# Shaping a minibinder against a YjbQ family protein

The target was a YjbQ family protein from Pseudomonadota: MIFQDTIKLVPHGKGASDITELINTIIEGSKIKVGTCQLFVHSSKCNLLINDTADETTKNQTSDLLARLAPSSDGISNLIDDSMDAIPEAMRAALMQTTISFPISRGRPALGIWQGIYLWEKTTYPKERKLTITIIGE

The starting design was a 68-residue minibinder: GPEEAAREFRERVMEAGKERYERAKRDPGLRRAAAVVNAERDPATGNLHLIMRNRGSDSTSRVELSAN

Predicted complex (target, then binder):
């Protein structure tokens, strides 16, 4: 079975929106118990990622990871603010994508217990964002 | 056919959204969690709207599902 639909939403501004329960709800409606799910966002002004579900913890863990992967002595490494806004656009693009996919098991995303699905908005006054969800399985 | 299957899929998504809302009401520990808190059909377009409570907030977001 293949299900596909377009999701339209307006993020609450710059930063992460937790869409895990939205995606869980749509997958539950598919009745797919075992399979795969793909998400694709139709704008380069936002990205999709799977990460920890805590707001402030997610920001801190992401900042710590980026500091370990791309340490720098320039102005980026001197930032006191742990905001993702301090990370160059090109570096974020290399680490974040407009598509993600994940397995479906037992009728839900096969995520770790603390993982969530996030839409990361890059603009301060976001417009309507379109996501395509494709569900394939049984 | 395929058009009926798509309509049934969206109807099941609406039902799943309402069930998740009812479960969240019975669990007081979920007050700050992101949740689907309603599902509506737009009478003008027939598109499904899910109403989501945002994480850590009383504010809501409207999410539209459409074939396009």
């Amino acid at each position: 079975m293949i299900f596909q639909d377009t999701i339209k939403l307006v993020p609450h501004g710059k930063g992460a929106s937790d869409i895990t329960e939205l995606i869980n709800t749509i997958i539950e409606g598919s009745k797919i118990k075992v399979g795969t799910c793909q998400l694709f966002v139709h704008s380069s002004k936002c990205n999709l990622l799977i990460n920890d579900t805590a707001d402030e913890t997610t920001k801190n863990q992401t900042s710590d990871l980026l500091a370990r992967l791309a340490p720098s002595s320039d102005g980026i490494s001197n930032l006191i603010d742990d905001s993702m806004d301090a990370i160059p656009e090109a570096m974020r693009a290399a680490l974040m994508q407009t598509t993600i996919s994940f397995p479906i098991s037992r009728g839900r995303p096969a995520l770790g217990i603390w993982q969530g699905i996030y839409l990361w908005e890059k603009t301060t006054y976001p417009k309507e964002r379109k996501l395509t969800i494709t569900i394939i399985g049984e | 056919g395929p058009e009926e299957a798509a309509r049934e899929f969206r109807e099941r998504v609406m039902e799943a959204g309402k069930e998740r809302y009812e479960r969240a009401k019975r669990d007081p520990g979920l007050r700050r969690a992101a949740a689907v808190v309603n599902a509506e059909r737009d009478p003008a377009t027939g598109n499904l709207h899910l109403i989501m409570r945002n994480r850590g907030s009383d504010s809501t977001s409207r999410v539209e599902l459409s074939a396009n």

The site included a target helix bearing Leu22, Thr25, Ile26 and Glu28, a strand bearing Phe3, Lys8 and Leu9, and the connecting stretch from Pro11 to Ile19. Every structure and binding outcome here came from computation, and none was measured. Each trial made one mutation in the incumbent, the best design so far, and was compared with it.

## The binder's helix and tail

In the first trial, modelling R20E suggested poorer binding to the target. The mutation reversed a charge on the binder's helix. Neither version could be placed reliably on the target, so no contact could explain the result, and Arg20 stayed.

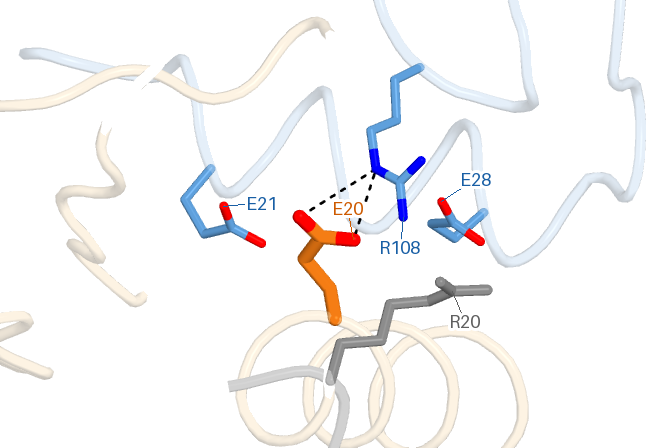
R20E near target Glu21, Glu28 and Arg108, with the old binder laid onto the new pose, the old side chain in gray, the new one in orange and target residues in blue. Dashes in these pictures mark polar contacts in a single prediction; the description keeps to bonds found in a majority of the models.

Variant F9M had lower predicted affinity than the incumbent. It traded an aromatic ring on the same helix for a flexible side chain, but both binding poses were too uncertain to interpret.

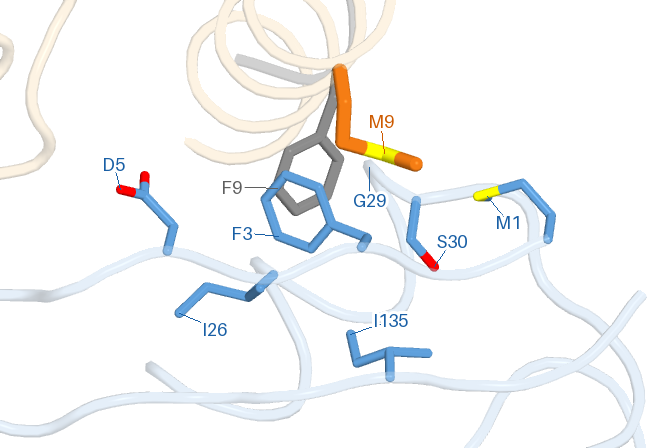
F9M among target residues including Phe3, Ile26 and Ile135.

Predicted binding under S66H was impaired. This put a larger side chain in the loop at the binder's tail, again without a trustworthy pose to supply a reason. The starting design remained the incumbent.

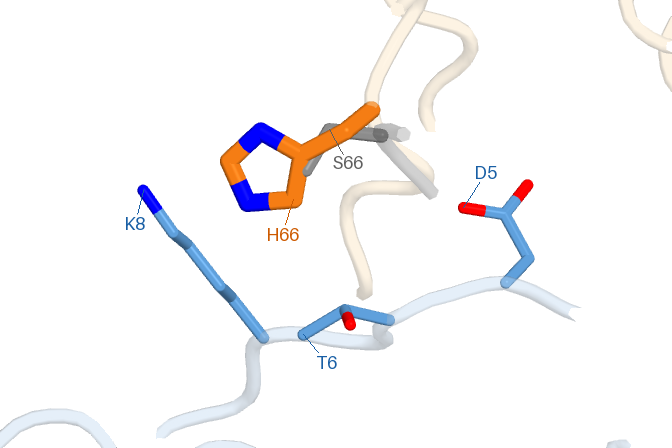
S66H beside target Asp5, Thr6 and Lys8.

## Facing the target's helix

Binding after G17F was predicted to be far stronger. With glycine at this position in the binder's helix, the complex had no dependable pose; with phenylalanine, the ring rested against target Leu22, Thr25 and Ile26. It probably helped by covering a largely nonpolar patch, and replacing glycine may also have steadied the helix. G17F was carried forward.

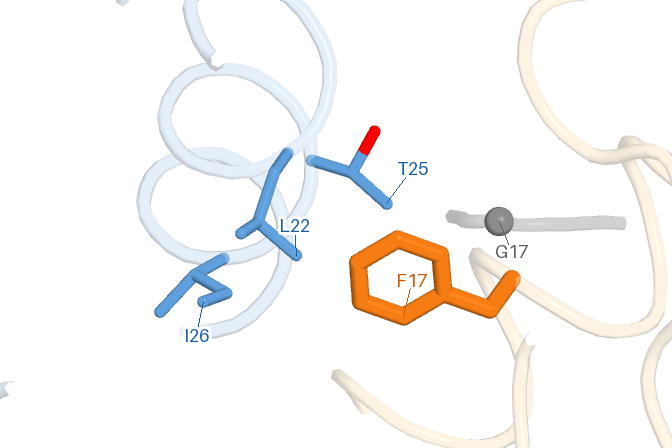
G17F with target Leu22, Thr25 and Ile26.

Next came M52I, and computed affinity worsened sharply. Met52, on the binder's second strand, had lain against target Leu22, whereas the isoleucine variant could not be docked with confidence. A side chain branched near the backbone may have lacked the reach and flexibility of methionine, which was kept.

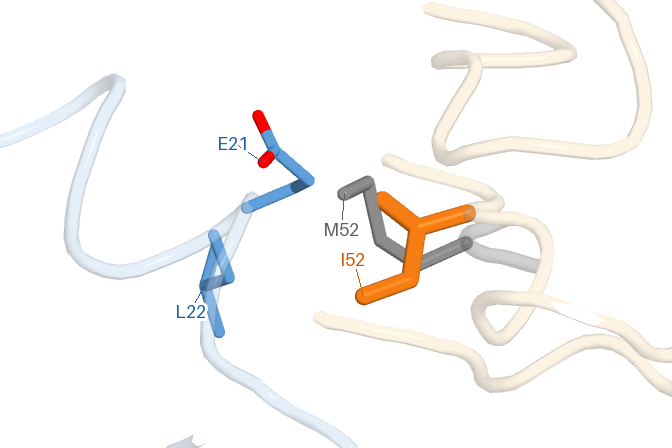
M52I near target Glu21 and Leu22.

A16L seemed to help binding in the model. Ala16 on the binder's helix had only grazed target Thr25 and Glu28, while leucine settled against both. The longer side chain plausibly filled a gap, since even polar residues offer carbon atoms to pack against. A16L joined G17F in the incumbent.

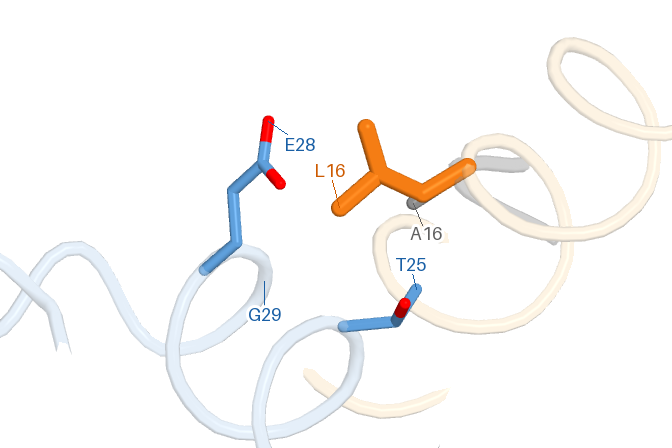
A16L with target Thr25, Glu28 and Gly29.

Modelling F9D suggested much poorer binding. In the incumbent, binder Phe9 nestled among target Phe3, Ile26, Gly29, Ser30 and Ile135; with aspartate, there was no longer a reliable pose. Burying a short, charged side chain in such a greasy spot is costly, which probably compounded the loss of the ring.

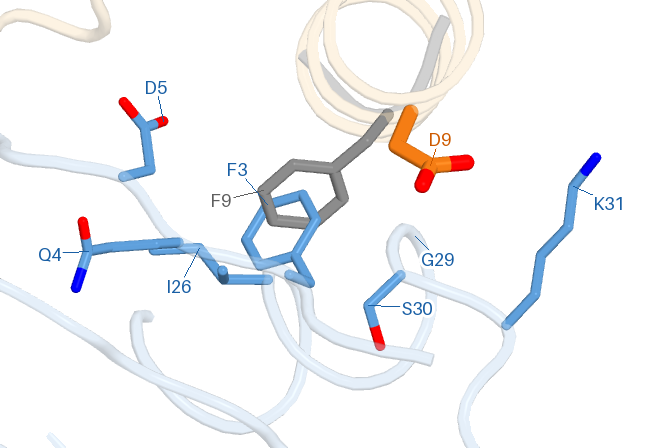
F9D among target residues including Phe3, Ile26, Gly29 and Ser30.

## The binder's sheet and the helix beside it

Variant V63Y had predicted affinity similar to the incumbent's. Val63, on the binder's third strand, touched target Leu9 and Leu22, and tyrosine reached Ile7 and Ile19 as well. Meanwhile, binder Asn54 lost its packing against target Ser17. The gains and the loss may have cancelled, and valine stayed.

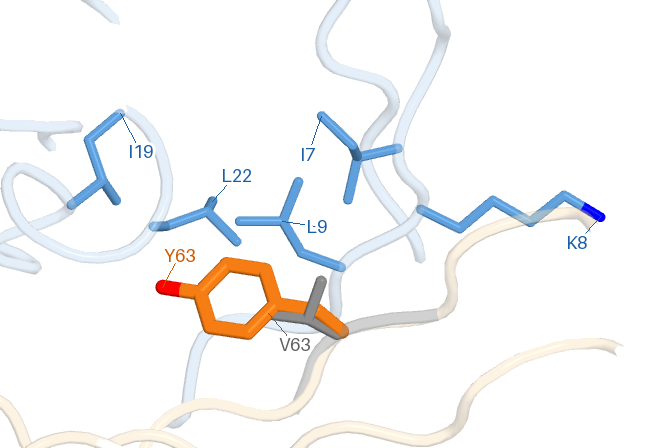
V63Y with target Ile7, Lys8, Leu9, Ile19 and Leu22.

Under R53Q, modelled binding was impaired. Arg53 on the binder's second strand had just brushed target Asp18, and glutamine made no lasting contact. Elsewhere, binder Arg20 gained a salt bridge to target Glu21 and binder Glu64 packed against target Lys8, so direct contacts explained the decline poorly. Losing a positive charge near an acidic surface was one possible cause.

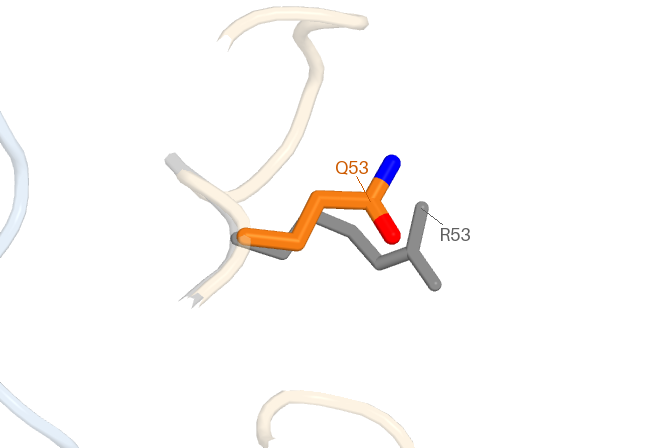
R53Q, with no target residue close enough to be drawn.

After F17V, binding was predicted to be far weaker. Where the binder's ring had covered target Leu22, Thr25 and Ile26, valine scarcely reached Thr25, and neighbouring binder Leu16 lost its hold on that threonine. Binder Glu64 gained packing and a salt bridge with target Lys8, apparently too little to compensate. Position 17 seemed to need size as well as hydrophobicity.

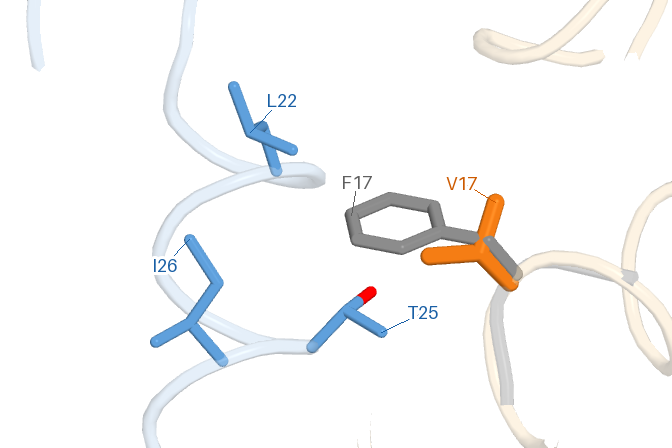
F17V with target Leu22, Thr25 and Ile26.

The next trial was E64Q, and computed affinity was maintained. On the binder's third strand, both residues made a backbone-to-backbone hydrogen bond with target Lys8. Glutamine also leaned on that lysine and removed a negative charge near target Glu128, to no clear benefit. The backbone probably mattered more than the side chain, and Glu64 stayed.

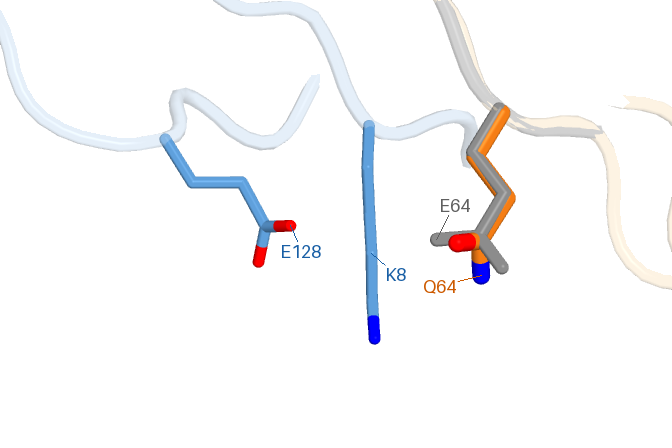
E64Q near target Lys8 and Glu128.

L50Y appeared to hurt predicted binding badly. Leu50 on the binder's second strand had made only glancing contact with target Leu22, whereas tyrosine pressed against it. Binder Glu64 gained packing with target Lys8, but binder Arg55 lost its packing with target Asp18. The bulky ring may have nudged the sheet out of position, so closer contact at one residue did not mean a better interface.

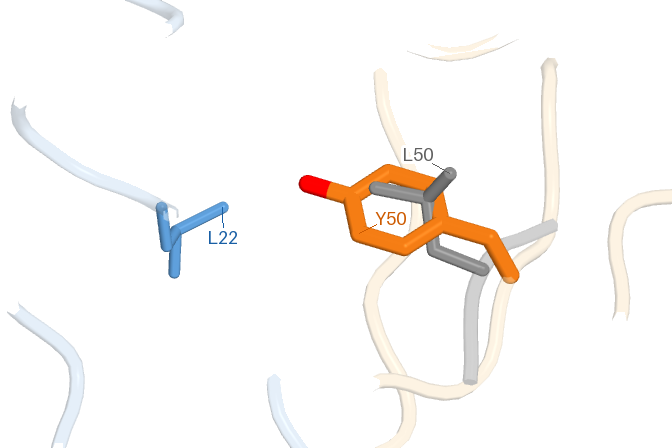
L50Y beside target Leu22.

## Between the target's strand and helix

Modelling S61L suggested essentially unchanged binding. Ser61, on the binder's third strand, skimmed target Val10, Pro11, His12 and Ser17, while leucine sat against Leu9 and Pro11. Binder Thr60 also gained a backbone hydrogen bond with target His12, and binder Glu64 packed against target Lys8. Why these additions brought no advantage was unclear, and the mutation was not kept.

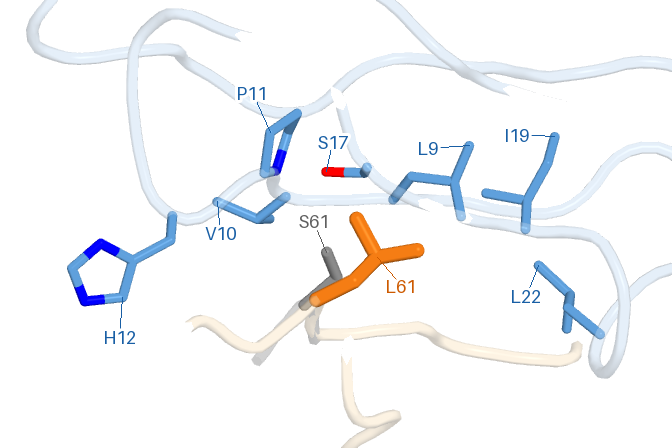
S61L among target residues including Leu9, Pro11, Ser17 and Ile19.

Variant S61Y had higher predicted affinity than the incumbent. In place of serine's light contacts, tyrosine packed against target Leu9, Pro11, Ser17, Asp18 and Ile19 and hydrogen-bonded to the backbone of Asp18, although binder Asn54 lost its packing with Ser17. Given leucine's result, the benefit probably came from the ring's reach, its hydroxyl or both. S61Y was carried forward.

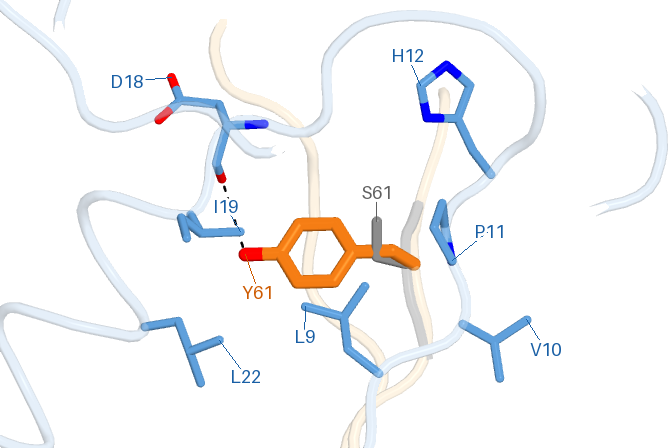
S61Y among target residues including Leu9, Pro11, Asp18 and Ile19.

## Around the flanks of the site

Predicted binding under F9L was impaired. Leucine on the binder's helix kept the ring's contacts with target Phe3 and Ser30 and added Met1, but gave up Ile26, Gly29 and Ile135. Binder Arg12 gained packing with target Gly29, while binder Leu16 lost it with target Thr25. Together with methionine and aspartate, this pointed to a preference for a broad aromatic side chain.

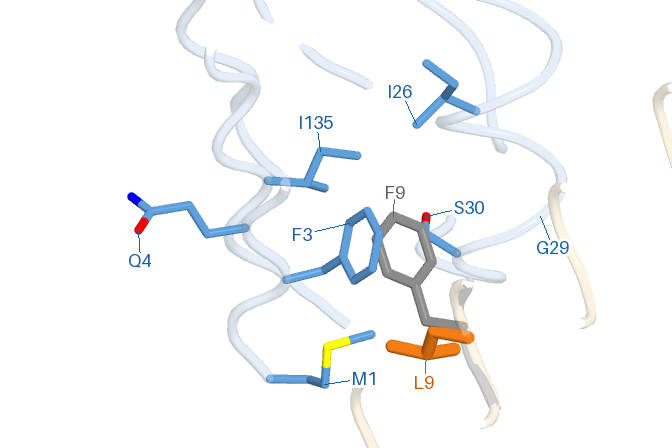
F9L among target residues including Met1, Phe3, Ile26, Ser30 and Ile135.

Binding after R53K was predicted to be about the same. Lysine, like arginine at this binder position, made only faint contact with target Asp18. Since neutral glutamine had fared worse, positive charge looked like the useful feature. Arg53 was retained.

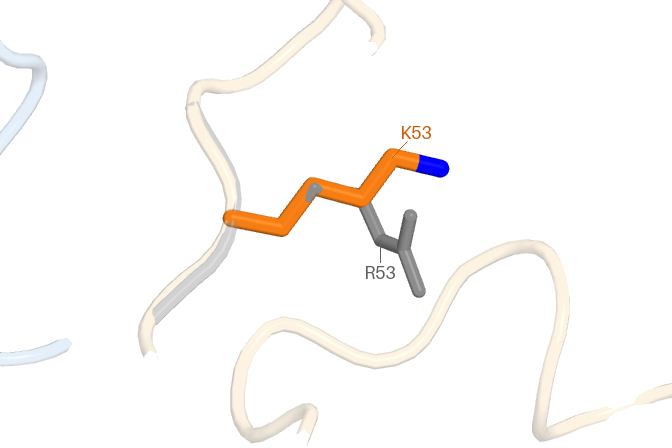
R53K, with no target residue near enough to appear.

With S57N, computed affinity was maintained. Ser57, in a binder loop, had lightly touched target Glu56, and asparagine found no steady partner. That contact seemed to contribute little, and the incumbent stood.

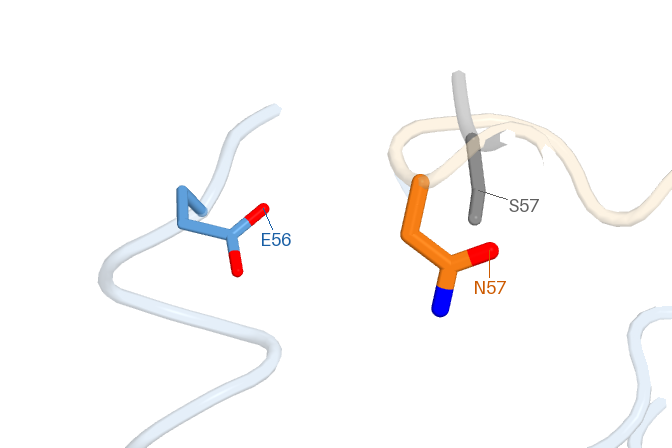
S57N near target Glu56.

## The interface as a whole

The best design carried A16L, G17F and S61Y, and was predicted to bind far better than the start, with a confidently modelled interface. Its sequence was: GPEEAAREFRERVMELFKERYERAKRDPGLRRAAAVVNAERDPATGNLHLIMRNRGSDSTYRVELSAN

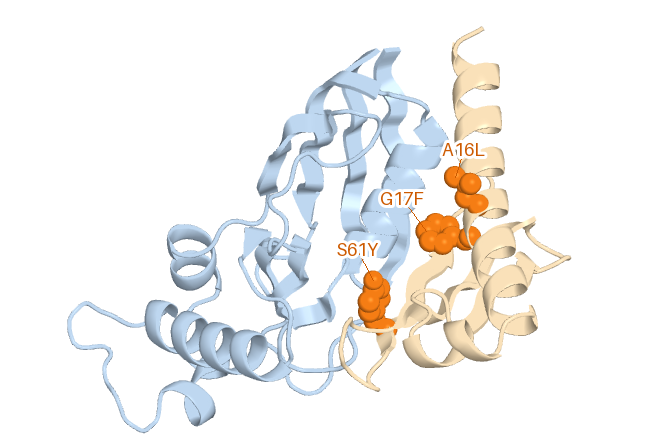
The whole final complex, with the target in pale blue, the binder in pale orange and the side chains that differ from the start as orange spheres.

The predictions favored a binder helix with a hydrophobic face: Phe9 beside target Phe3 and Ile135, Val13 against Ile26, Leu16 against Thr25 and Glu28, and Phe17 across Leu22, Thr25 and Ile26. Alongside that face, binder Arg20 formed a salt bridge with target Glu28, which may explain why glutamate there fared worse.

On the binder's sheet, they favored flexible Met52 against target Leu22, a positive charge at position 53, and Tyr61 reaching the backbone of target Asp18. That aspartate also formed a salt bridge with Arg55 in a binder loop. Binder Arg62 and Glu64 paired through their backbones with target Val10 and Lys8, and binder positions 57, 63 and 64 tolerated the replacements tried.

The changes to avoid in the binder, according to the predictions, were smaller side chains at 9, 16 or 17, acidic ones at 9 or 20, isoleucine at 52, loss of the charge at 53, and a bulky tyrosine at 50.